The target is peptidase M55 from a Chloroflexota bacterium: MKILIAADMEGITGVVNWDQVTPGQSEYERFRRIMTGDVNAAVRGCFEAGASEVIVADGHNFANNILIEELDPRARLNCGTPSPFAMVQGIDTGVDGVVFVGYHARAGATDAILNHTWSSKSVMNLWLNDTLTGEIGLNASVAGDFNAPVLMISGDAAACAEAKALLGEVETAVVKRAAGGRHSAT

The starting design is a 64-residue minibinder: MRRRRVRYYMRLKRSRGGRERIVTIEFVSEEDDEEIYEEIAEIAEYFREQYGFELLSIEREDED

The predicted pose of the binder on its target:
Amino acid sequence: MKILIAADMEGITGVVNWDQVTPGQSEYERFRRIMTGDVNAAVRGCFEAGASEVIVADGHNFANNILIEELDPRARLNCGTPSPFAMVQGIDTGVDGVVFVGYHARAGATDAILNHTWSSKSVMNLWLNDTLTGEIGLNASVAGDFNAPVLMISGDAAACAEAKALLGEVETAVVKRAAGGRHSAT
Amino acid sequence: MRRRRVRYYMRLKRSRGGRERIVTIEFVSEEDDEEIYEEIAEIAEYFREQYGFELLSIEREDED
Repeated sequence: MKILIAADMEGITGVVNWDQVTPGQSEYERFRRIMTGDVNAAVRGCFEAGASEVIVADGHNFANNILIEELDPRARLNCGTPSPFAMVQGIDTGVDGVVFVGYHARAGATDAILNHTWSSKSVMNLWLNDTLTGEIGLNASVAGDFNAPVLMISGDAAACAEAKALLGEVETAVVKRAAGGRHSAT
Repeated sequence: MRRRRVRYYMRLKRSRGGRERIVTIEFVSEEDDEEIYEEIAEIAEYFREQYGFELLSIEREDED
């Protein structure tokens, strides 16, 4: 069983503002380590569940956030931009399932942390065909084109609820709640 | 004087593996927002590069 972990940074444990996920800002380097830690937990979980191969796609900004020296050595890392499948790079290599780590809710979600698909200023809604969605739905649709279901998502409560509503049976790991919700992770 | 809100609908299309997918993005701005067209263009380019969607149309609501 070959698993692709599609990682984003906005939904990583402890992330509550843009300074933590923006290169060059004071908190960014600290949160690269935390992001890599969340990814490593997912890597371990995949192998414990019987995966034979794990690919990690770094899906935030320029795709260079994960610390390769701290990443679980059993995983292969896809990083850097541009890439043909962006946030799900590696999906075309015969993947059996996808795990979303550190995802965020679509634009317009109430009480979500860092809740936007692209621009927080002007984007109100996004539909894929007739379904209201964001990056969760878009990336799941790419994975579906390759017959790879999304098995699990981690992120804030809004992101996890969105994934369940869109995808049905998906395992969720809520790592934070909107605005001051970081205490709910443990 | 109260500022009006303007809506834009951008439609994008991707055909892959015999499937056709349409993305519709609703933008809301103030009527005097001079940056909205640049924002729309940036997002259109993002969707082309990252998801393979090509621009179909941009429509403004509240235009006579």

The site centers on a target strand, M124 to L128, which pairs with the binder's second strand. The binder's helix lies against the target's W118 to S122 loop and L138, while three binder arginines reach target D145. Residues numbered above 64 always belong to the target. All structures and outcomes here are computed, not measured, with each edit's effect inferred from how a structure prediction model rates the interface. The starting design is the first baseline.

The first variant, F53A, leaves predicted affinity about the same. Neither side chain at this binder loop position touches the target steadily, so there is little to lose. The baseline keeps F53.

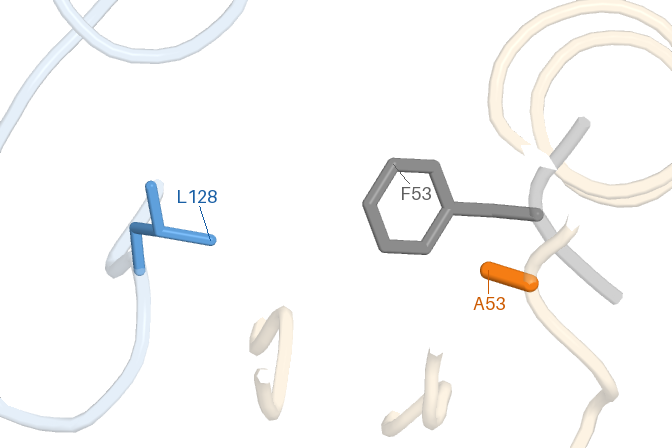
F53A near target L128, with the old side chain in gray, the new one in orange and target residues in blue. Each close-up shows one of several predicted models, with close polar atoms joined by dashes; the text follows the consensus of the predictions, so the two can differ.

Together, T24V, E26Q, I43V and F47M are expected to enhance affinity, and they become the baseline. On the binder strand, V24 and Q26 keep their predecessors' backbone pairing and packing on target W127, and Q26 still hydrogen-bonds to N125. In the helix, V43 remains marginal, while M47 holds L138 but gives up L126. Losing a hydroxyl and a charge beside W127 may suit that aromatic surface, but no single edit can take the credit.

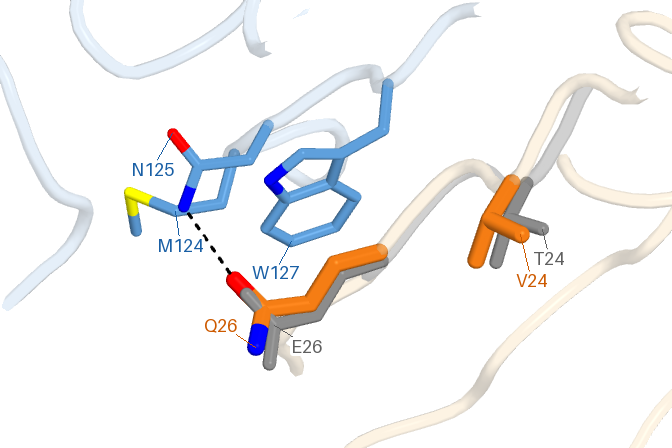
E26Q and T24V beside target M124, N125 and W127.

R21W is computed to be favorable and is carried forward. The arginine on the binder strand packed on target L128 and S141 and formed a salt bridge with D145. Tryptophan keeps that packing, adds N129 and hydrogen-bonds to D145. Its broad ring probably covers the patch better while still offering the carboxylate a donor.

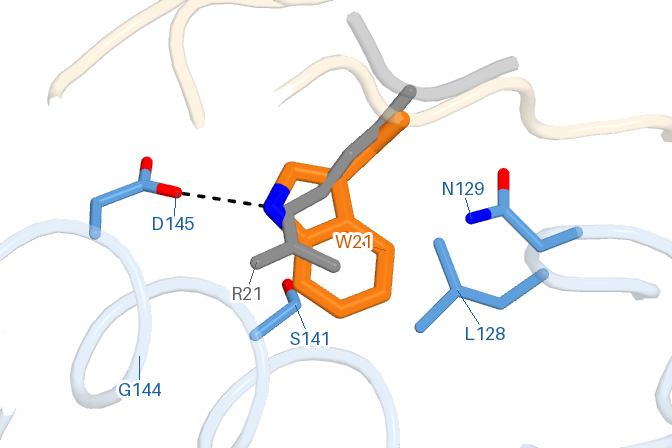
R21W among target L128, N129, S141, G144 and D145.

With I25T, V28P and E39Y, the binder is far less likely to bind, by the model, which no longer places it with confidence. In the baseline, I25 packs on target V123 and L126, V28 pairs with the S122 backbone, and the helix's E39 bonds to K121 and S122. Proline lacks the amide hydrogen used in strand pairing, threonine is more polar, and tyrosine removes a charge. Any of these could be responsible, and none is kept.

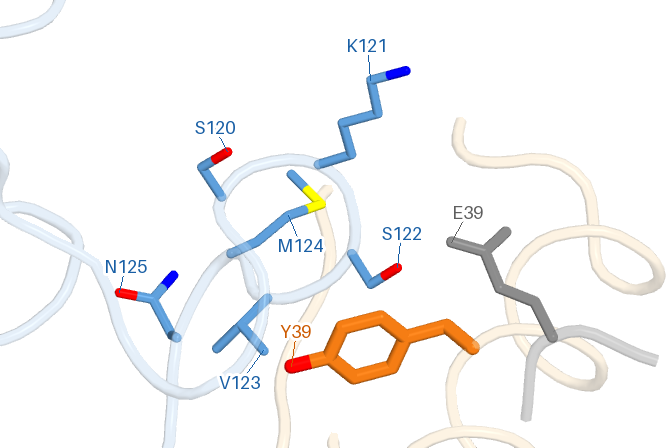
E39Y beside the target segment from S120 to N125.

S29Q, Q50I and Y51V give a variant that is inferior by the score, so the baseline stands. Position 29 had only a glancing contact to lose. In the helix, I50 gains packing on target F85 and A86, but V51 hardly reaches L138, where the tyrosine rested. Shortening that side chain may cost more than the new packing repays.

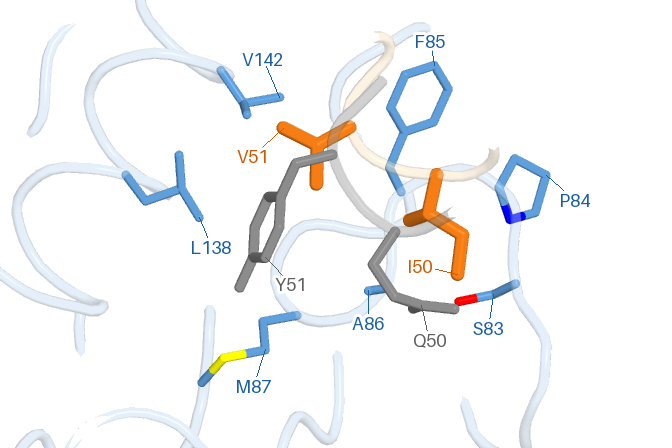
Y51V and Q50I with target F85, A86, L138 and V142.

The predicted effect of V28L is neutral, and valine stays. Leucine makes the same backbone bond to target S122 and the same contact with M124, so the extra carbon seems to add nothing.

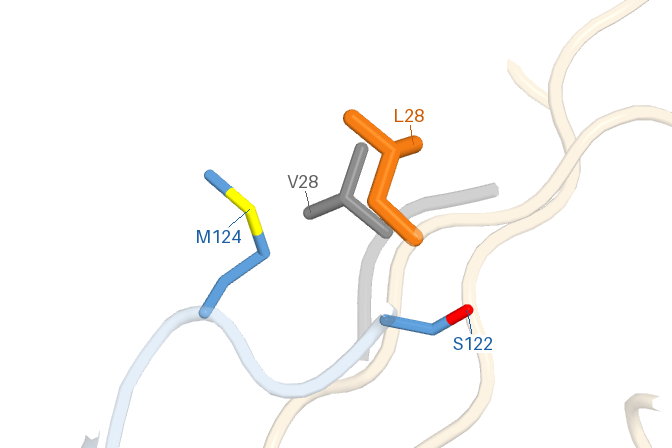
V28L beside target S122 and M124.

Combining Q26W, V28I, E39Q and Q50I is expected to reduce affinity sharply, and the set is dropped. W26 loses its backbone pairing with target M124 and its side-chain bond to N125, and I28 no longer pairs with S122. Q39 keeps a hydrogen bond to S122 but cannot form the K121 salt bridge. This end of the interface appears to loosen, and I50's packing on A86 does not rescue it.

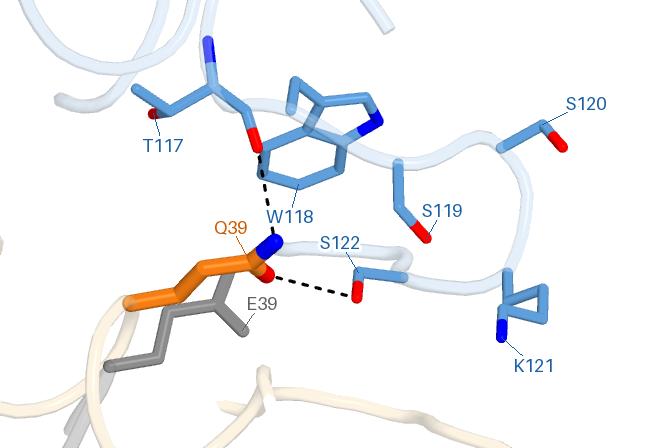
E39Q against the target loop from T117 to S122.

W21Q is computed to be unfavorable, so tryptophan remains. Glutamine only brushes target L128, N129, S141 and D145, and the nearby binder residues R14 and R19 lose hydrogen bonds to S141 and G144. Since both arginine and tryptophan pack here, the position seems to need a large side chain as well as a donor.

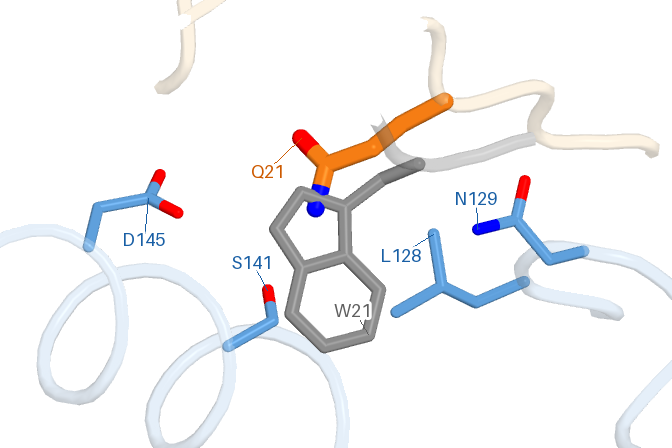
W21Q with target L128, N129, S141 and D145.

For R19K, I25Q and Q26G, the predicted effect is strongly negative, and the baseline holds. K19 loses the arginine's hydrogen bonds to target G144 and N147. Q25 leaves V123 and L126 and takes over the contacts Q26 had, while G26 makes almost none. This suggests that the strand slips out of register when it has a polar residue in place of a hydrophobic anchor, next to a flexible glycine.

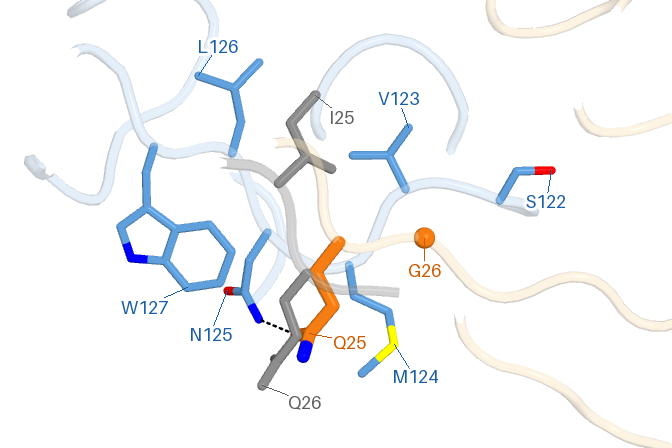
I25Q and Q26G along target S122 to W127.

The variant with R14H, E39N and Y46M is markedly inferior by the score and is discarded. On the binder's first strand, R14 bonded to target S141 and D145 and packed on V142, whereas histidine makes no steady contact. N39 only grazes S122, and M46 keeps W118 but loses T117. The shorter residues at 14 and 39 probably lack both the reach and the charge to hold the two flanks of the site.

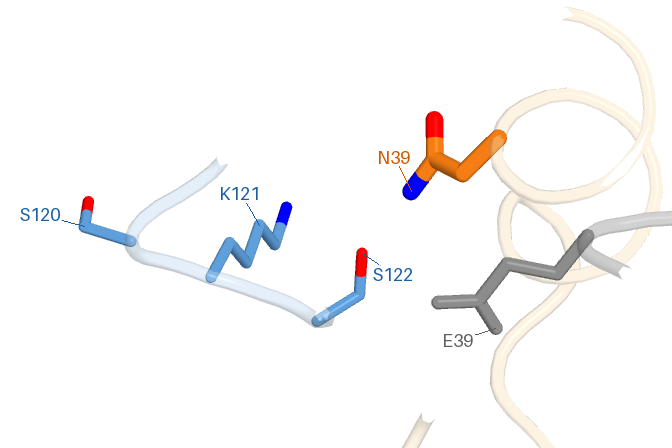
E39N near target S120, K121 and S122.

G17S, S29N, V43I and M47Q make the design less likely to bind, by the model, and are not adopted. S17 gains a hydrogen bond to the target D145 backbone, and N29 makes no steady contact. I43 and Q47 both pack on W118, but Q47 leaves L138, and E39 loses its bonds to the K121 and S122 backbone. The helix may sit less well, though the contacts do not single out a cause.

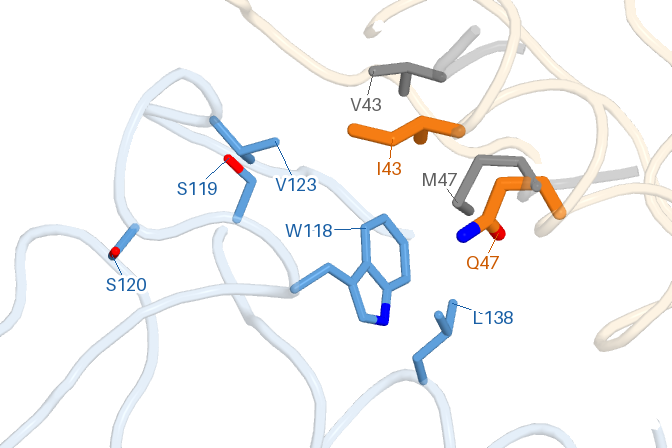
V43I and M47Q with target W118, S119, S120, V123 and L138.

G17R, V23A and Y46F together are expected to enhance affinity, and this variant becomes the baseline. In the binder loop, R17 hydrogen-bonds to the target D145 backbone and packs on F146, where glycine hardly made contact. F46 trades T117 for I113 and H116 while keeping W118. These gains plausibly outweigh A23's weaker contact with L126 and M47's release of L138, although their shares cannot be separated.

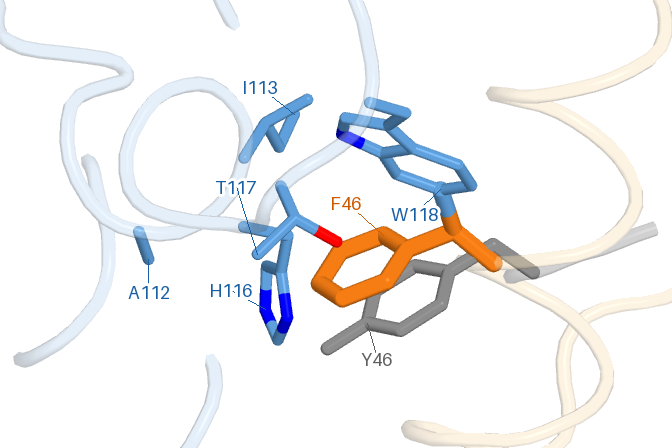
Y46F among target A112, I113, H116, T117 and W118.

With V28L, E30D, E49R and E54T, the variant is about level by the score, and the baseline is unchanged. L28 again reproduces valine's contacts with target S122 and M124. The other three positions have no steady target contact before or after, which may be why even a charge reversal passes unnoticed.

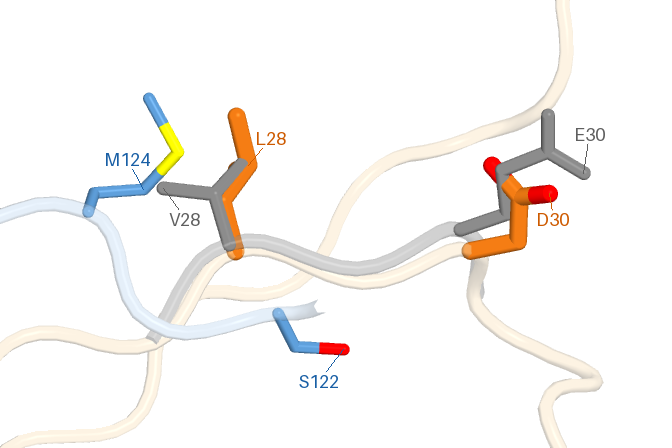
V28L and E30D, with target S122 and M124.

E61I is computed to be neutral and is left out. This position on the binder's third strand makes no steady contact with the target as either residue.

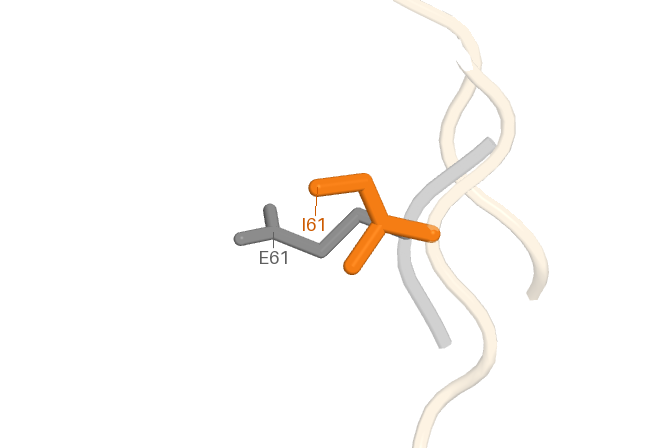
E61I, with no target residue close enough to draw.

R14E, R16M, I25E and V28A have a large negative predicted effect and are rejected. The pose shifts, and the salt bridges from binder positions 14 and 16 to target D145 disappear. E25 no longer packs on V123 and L126, and A28 loses its strand pairing. Placing one carboxylate near D145 and another against a hydrophobic patch is a plausible cause.

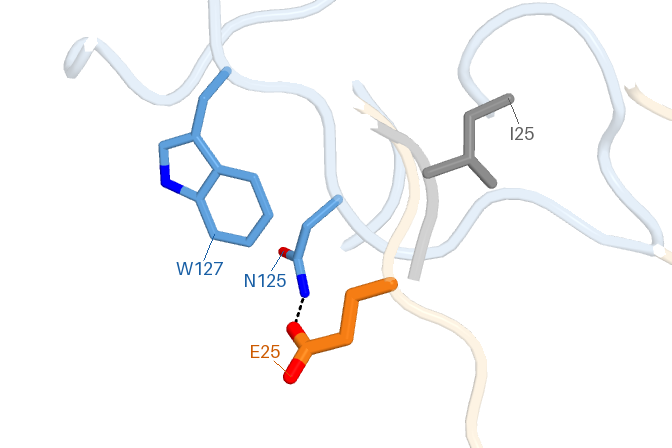
I25E with target N125 and W127, the old binder laid onto the new pose.

S15V, E20V and S57G leave the design about as likely to bind, by the model, so the baseline stays. Positions 15 and 57 have no steady target contact, and position 20 bonds to target N129 through its backbone, which valine does just as well.

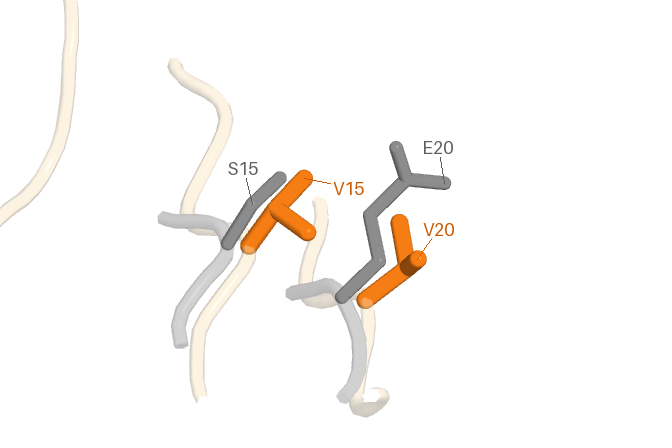
E20V and S15V, with no target residue close enough to draw.

The best design overall carries G17R, R21W, V23A, T24V, E26Q, I43V, Y46F and F47M. It is far superior to the start by the score, and its interface is predicted with confidence: MRRRRVRYYMRLKRSRRGREWIAVIQFVSEEDDEEIYEEIAEVAEFMREQYGFELLSIEREDED

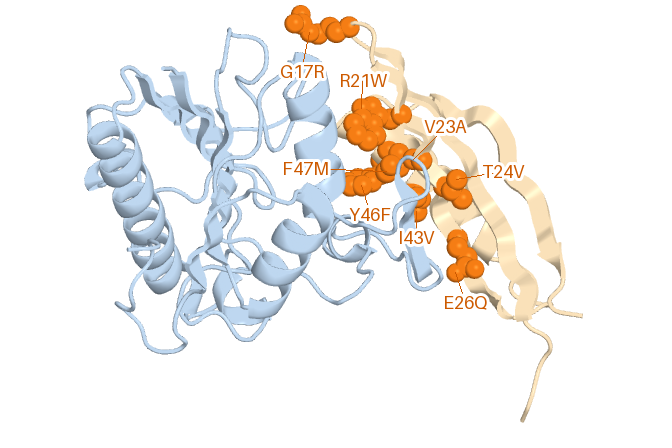
The final complex, with the target in pale blue, the binder in pale orange and side chains that differ from the start as orange spheres.

The predictions favor a binder whose strand pairs with target S122 to N129 through positions 22, 24, 26 and 28. That strand does best with a hydrophobic I25 against V123 and L126, V24 and Q26 over W127, and valine or leucine at 28. Tryptophan at 21, spanning L128 and D145, is the one gain isolated by a single edit.

On one flank, the model favors arginines at binder positions 14, 16, 17 and 19 around target S141 to N147. On the other, it favors glutamate at 39 for K121 and S122, with phenylalanine at 46 against I113, H116 and W118. Tyrosine at 51 covers L138.

The predictions argue against shrinking binder residues 21 or 51, replacing R14 or E39, making 25 polar, or putting glycine or proline into the paired strand. Apart from position 21, these warnings rest on combined edits. Changes away from the interface are expected to do little.